# Nanobody substitutions against a ubiquitin-like domain

The target is a ubiquitin-like domain-containing protein from Sclerotiniaceae.

Target sequence: MRSSSRGPETPTPASRESKPEPGTGNDIGANSDKPKTIPIKVVDQQGTEITFKIKRNKPLQKIIDAYCSHKEIRDQKMVRFTFDGDRVQTNDTADSLEMDEEGRIDVFFEQQGGGLDN

Starting nanobody, numbered sequentially along its chain: QVQLVETGGGLVQAGGSLRLSCAASGSSISTRAMGWFRQAPGKEREFVATILSSGSSTYYADSVKGRFTISRDNGKNMVYLQMHSLKPEDTAIYYCAADGKNHVMIGDDDYYWGQGTQVTVSS

Co-folded model of the target and the binder:
């Protein structure tokens, strides 16, 4: 009489089975130069630069949010972000602003830390 | 070229702590930005934290700032995510990611990805 362990293997949650891709000549090793992301440099009034990587079709607001969180800016109305002198709007993307291979956003603080008394 | 393996996930009570590890192999991470992302069921994979190559510049999603700490040990080719004050909404698969450059990794992209480790926070 075989007394074996009875570990029922719980089936893993359904992942889709692998499907063969239609497989068109874009396999692997390809060094596609079509950029899906773009480096965007955010520069403040003191010349400090932080470079963010984001997909060209995603809202630049994501960079603004991460920047403000990193700088501990709780009210985003206290900062202005511009590209080529124009305020970056909520739905702007690198593509909608026609940025080239890289982007630059300038940030200006209205009042931070009680103002600049010097 | 770089392979990433996450460990340290598991089941933990709300309010508890957990530390995730990401072991890199195949190439050095010393010049790369490294990040943690997470994906809860039915949601898109979202940014959690980025750490730049020097280890002194860290960036966090608002939902985890103050509770999570990303760190790295370039000599051991390791990245860590220390999680405190865990909440049920932190339940997700956590992924380690490596970029080829040293930029803040905010968006999901064609990074090198690990296979993920499950974190489940019970109330």

All structures and binding effects here are computed, not measured, and could be mistaken.

## CDR3 against the target's strands

If D99Y and H103T were the only differences from the starting template, would predicted binding remain the same? No, it would decrease. In the template, binder D99 forms a salt bridge with target K53, and H103 rests against target T51. The candidate has no reliable pose. Losing the charge pair may matter, but the two substitutions cannot be judged separately.

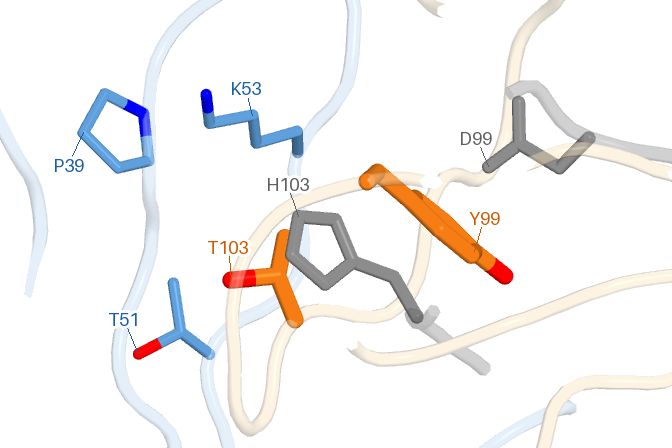
D99Y and H103T near target P39, T51 and K53, with old side chains gray, new ones orange and target residues blue. Dashes in these pictures mark polar contacts in a single prediction; some don't hold up in repeat predictions, and the text doesn't count them.

Is it true that D99Y with D109Y would leave binding unaffected? No, predicted binding would drop sharply. Binder D109 packs against and hydrogen-bonds to target T37. This candidate removes two negative charges beside a lysine-rich surface and cannot be placed with confidence.

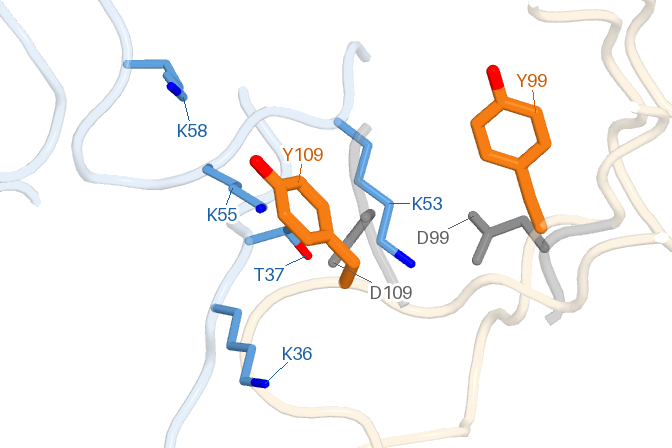
D99Y and D109Y laid onto the template's pose, near target T37, K53 and K55.

Does D109Y alone show enhanced affinity over the template? No, predicted affinity is comparable, and the template stays. The tyrosine trades the hydrogen bond to target T37 for one to the K55 backbone, and lies against T37, K53, I54 and K55. In the shifted pose, binder H103 also reaches target P39. This tolerance points to D99Y as the likelier problem in the previous pair.

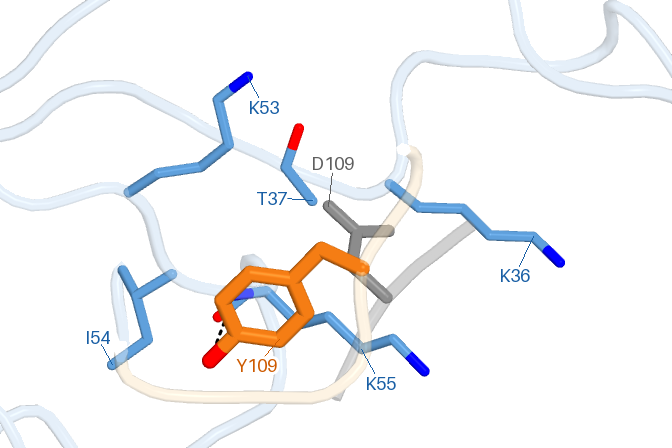
D109Y near target T37, K53, I54 and K55.

## CDR2 position 52 and the CDR3 loop

Does predicted binding get worse or better with L52I? Much worse, most likely. Binder L52, in CDR2, has no steady contact with the target, and the candidate finds no dependable pose. Contacts do not explain this, though the leucine may support the binder's own loops.

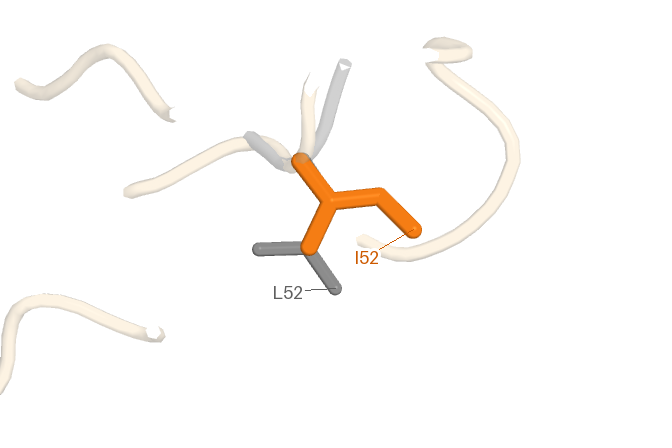
L52I laid onto the template's pose, with no target residue close enough to be drawn.

Is there reason to worry that G107D might harm binding? No, it is predicted to enhance it greatly, and this candidate becomes the template. The glycine only grazes target K53. The aspartate packs against target I54 and K55, hydrogen-bonds to the K55 backbone and forms a salt bridge with K62. The pose shifts, and binder I106 gains a backbone hydrogen bond to target K62. An acidic side chain appears to fill an unused spot among the lysines.

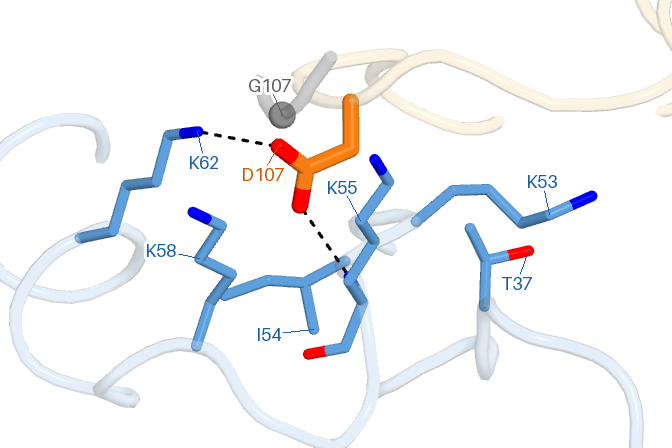
G107D near target K53, I54, K55 and K62.

Does V104I make the nanobody bind better? No, it is predicted to bind far worse. Binder V104 pairs backbone to backbone with target T51 and K53, as neighboring strands do, while its side chain meets F52. One extra carbon leaves the model without a trustworthy pose, suggesting a closely fitted site.

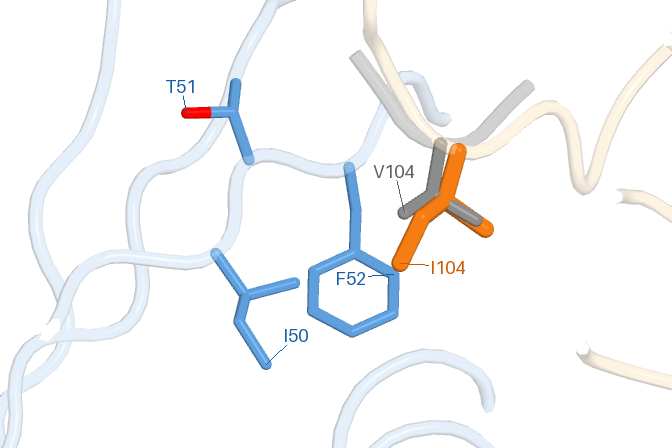
V104I near target I50, T51 and F52.

If V104M were the only difference from the template, would predicted binding remain the same? No, it would decrease. Methionine keeps the backbone bond to target T51 and the contact with F52, and reaches H70, but the bond to K53 is gone. As the pose shifts, binder Y59 leaves target F52 and H70, and binder D107 leaves target I54. The longer side chain seems to displace its neighbors.

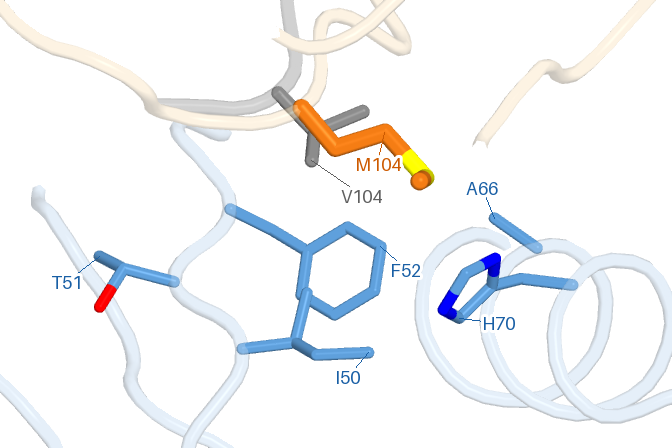
V104M near target T51, F52 and H70.

Is it true that V104S with D107G would leave binding unaffected? No, predicted binding would fall steeply, with no clear pose. Serine offers target F52 little hydrophobic surface, and glycine removes the aspartate that engages target I54, K55 and K62. Since this undoes a large gain, the serine's own effect is unknown.

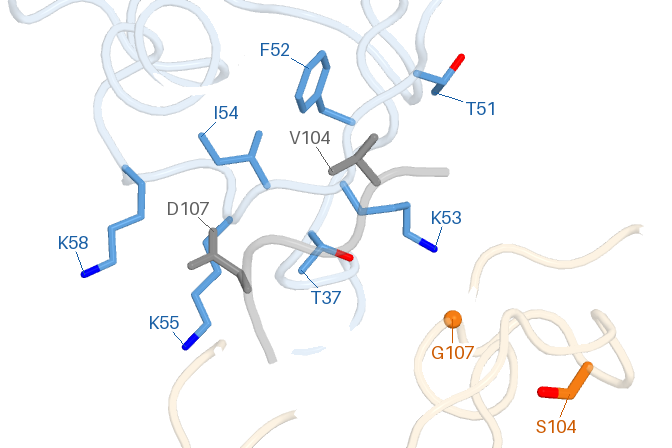
V104S and D107G laid onto the template's pose, near target F52, I54 and K55.

Does D99I show enhanced affinity over the template? No, predicted affinity is greatly diminished, and the candidate's position is uncertain. Isoleucine cannot replace the salt bridge to target K53. Made alone, this substitution supports the inference that binder position 99 needs its charge.

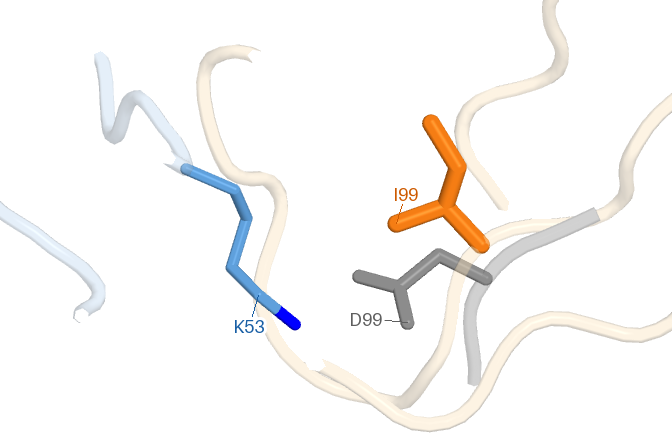
D99I laid onto the template's pose, near target K53.

## CDR2 and CDR3 around the target's hydrophobic patch

Does predicted binding get worse or better with L52G? Far worse, most likely, and no convincing pose emerges. Again, the binder's leucine has no lasting target contact to lose. Since both rearranging and removing its side chain are costly, it may help shape the binding surface.

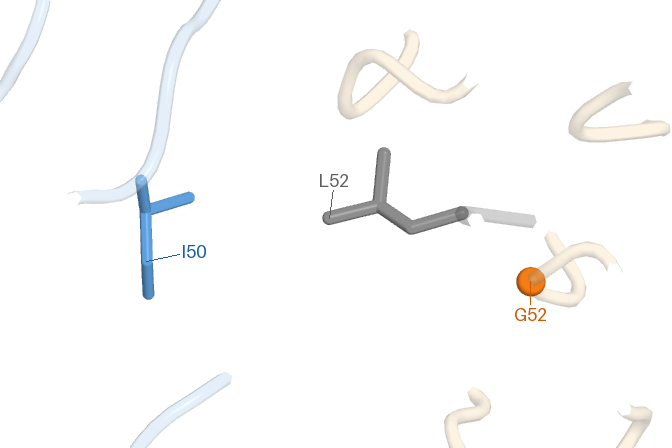
L52G near target I50.

Is there reason to worry that Y59L might harm binding? Yes, binding is predicted to worsen greatly. Binder Y59, in CDR2, covers target F52 and the helix residues A66 and H70. Leucine retains only H70, and the shifted pose parts binder D107 from target I54. The broad aromatic ring probably spans strand and helix in a way leucine cannot.

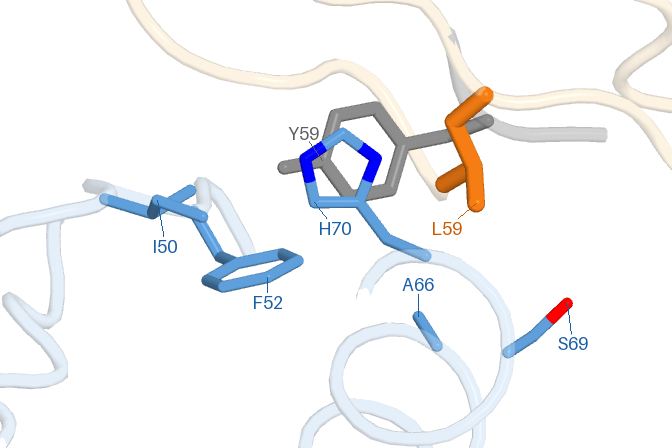
Y59L near target F52, A66 and H70.

Do D99L and D109G together make the nanobody bind better? No, it is predicted to bind far worse, without a credible pose. In this template both aspartates form salt bridges with target K53, and D109 also contacts T37. The result fits the earlier losses at binder position 99, but says little about D109G itself.

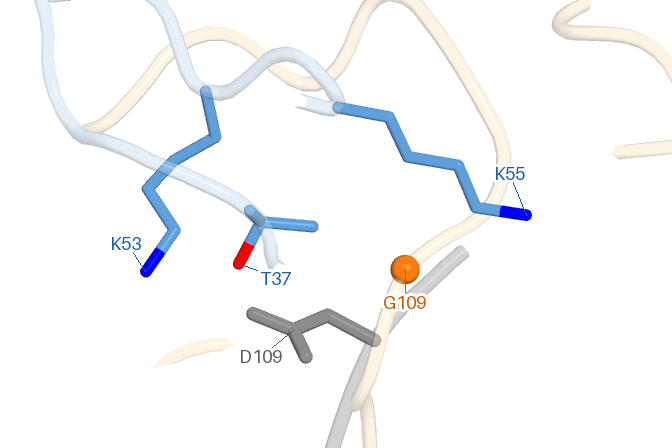
D109G, from the candidate that also carries D99L, near target T37, K53 and K55.

If I106W were the only difference from the template, would predicted binding remain the same? No, it would decrease sharply. Binder I106 nestles among target F52, I54, K62 and I63, between strand and helix. The candidate cannot be positioned reliably, plausibly because tryptophan is too bulky for that space.

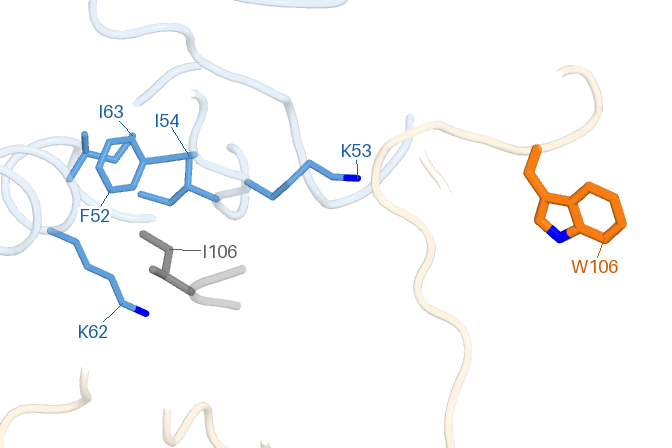
I106W laid onto the template's pose, near target F52, I54, K62 and I63.

Is it true that Y59V would leave binding unaffected? No, predicted binding would drop. Valine still touches target A66 and H70 in a shifted pose but, like leucine, misses F52. It costs less than leucine despite being smaller, so size alone does not explain the losses.

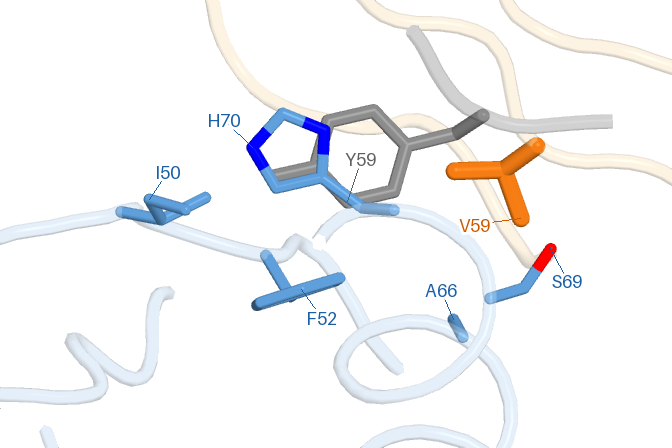
Y59V near target F52, A66 and H70.

## CDR3 along the target's lysine-rich face

Does D109G alone show enhanced affinity over the template? Yes, predicted affinity is enhanced, and this candidate becomes the template. Glycine gives up the hydrogen bond to target T37 and the salt bridge with K53, and only brushes T37. The contacts do not explain the gain, though a more flexible loop may settle better as the pose shifts. D99L now looks responsible for the earlier pair's loss.

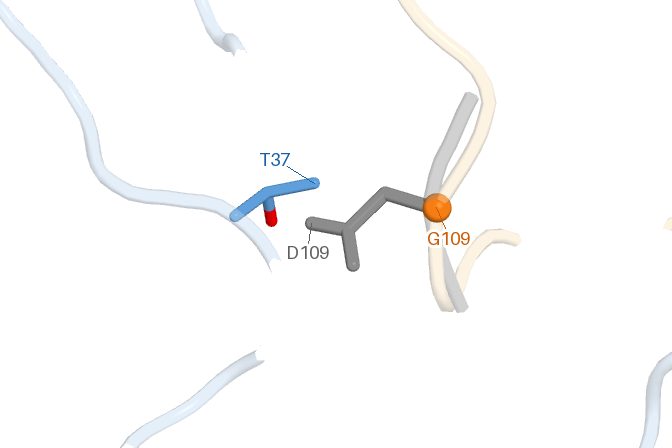
D109G near target T37, with the old binder laid onto the new pose.

Does predicted binding get worse or better with K101D and H103F? Better, most likely, and both are carried into the template. Binder K101 has no steady target contact, whereas aspartate forms a salt bridge with target K53. Phenylalanine keeps histidine's contacts with target T51 and K53 and adds P39. Charge pairing and hydrophobic packing could each help, but neither is tested alone.

The pose also shifts. Binder D62 gains a hydrogen bond to target S69, binder D99 packs against target K53, and binder D108 bonds through its backbone to target K55. In exchange, binder I106 loses its backbone bonds to target K53 and K62, and binder D107 loses its salt bridge with target K62.

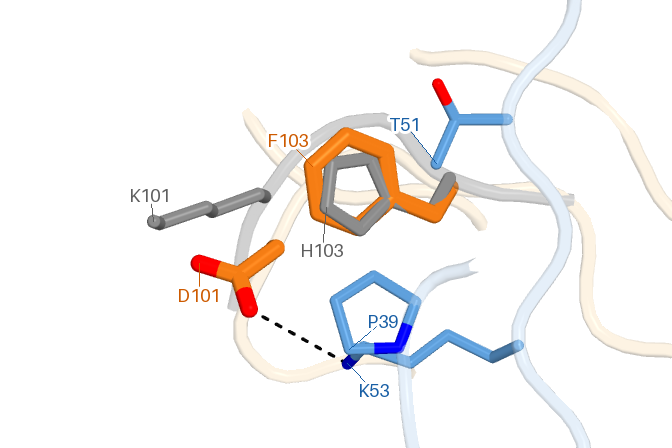
K101D and H103F near target P39, T51 and K53.

Is there reason to worry that D108E with G109V might harm binding? Yes, binding is predicted to worsen greatly. Glutamate keeps the backbone bond to target K55, and valine presses against target T37 and K55, which glycine only skims. The shifted pose brings binder D107 to target K58 and restores its salt bridge with K62. However, binder D99 loses its packing and D101 its salt bridge with target K53, while binder D110 loses a backbone bond to target T37. These losses may outweigh the gains, though neither substitution can be singled out.

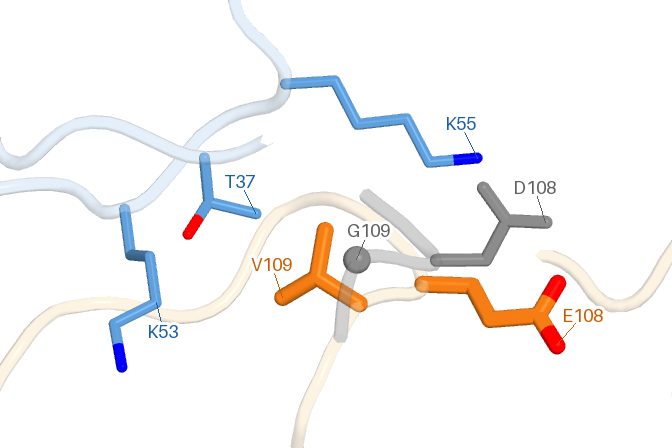
D108E and G109V near target T37, K53 and K55.

Does I106E make the nanobody bind better? No, it is predicted to bind far worse, with no well-defined pose. Although target K62 is nearby, the isoleucine also sits against target F52, I54 and I63. Burying a charge among these nonpolar residues is probably costly.

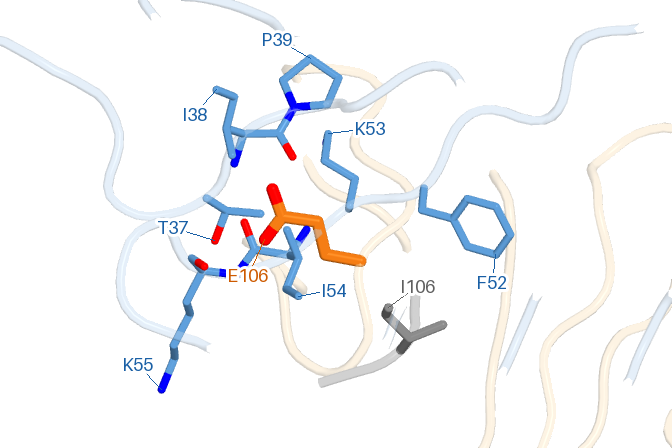
I106E laid onto the template's pose, near target F52, K53 and I54.

## The complex and the target's preferences

The best design carries K101D, H103F, G107D and D109G. It is predicted to bind far better than the starting nanobody, with a confidently modelled interface.

Final sequence: QVQLVETGGGLVQAGGSLRLSCAASGSSISTRAMGWFRQAPGKEREFVATILSSGSSTYYADSVKGRFTISRDNGKNMVYLQMHSLKPEDTAIYYCAADGDNFVMIDDGDYYWGQGTQVTVSS

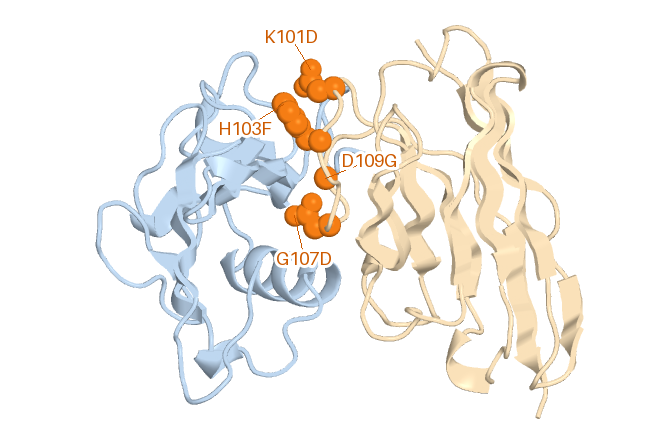
The final complex, with the target pale blue, the binder pale orange and side chains that differ from the start as orange spheres.

The predictions favor a closely fitted hydrophobic core around target F52. Binder position 104 suits valine, with its backbone paired to target T51 and K53. Position 106 suits isoleucine between strand and helix, and position 59 suits tyrosine reaching from target F52 to H70.

Around this core, they favor acidic residues near the target's lysines: binder D99 at K53, and binder D107 beside I54 and K55. Binder D101 and F103 are supported as a pair, facing target K53 and P39. Glycine is favored over aspartate at binder position 109, even at the cost of contacts.

They weigh against removing the charge at binder position 99, enlarging V104, putting bulk or charge at 106, shrinking Y59, or combining D108E with G109V. They also favor keeping binder L52, even though it makes no steady contact with the target.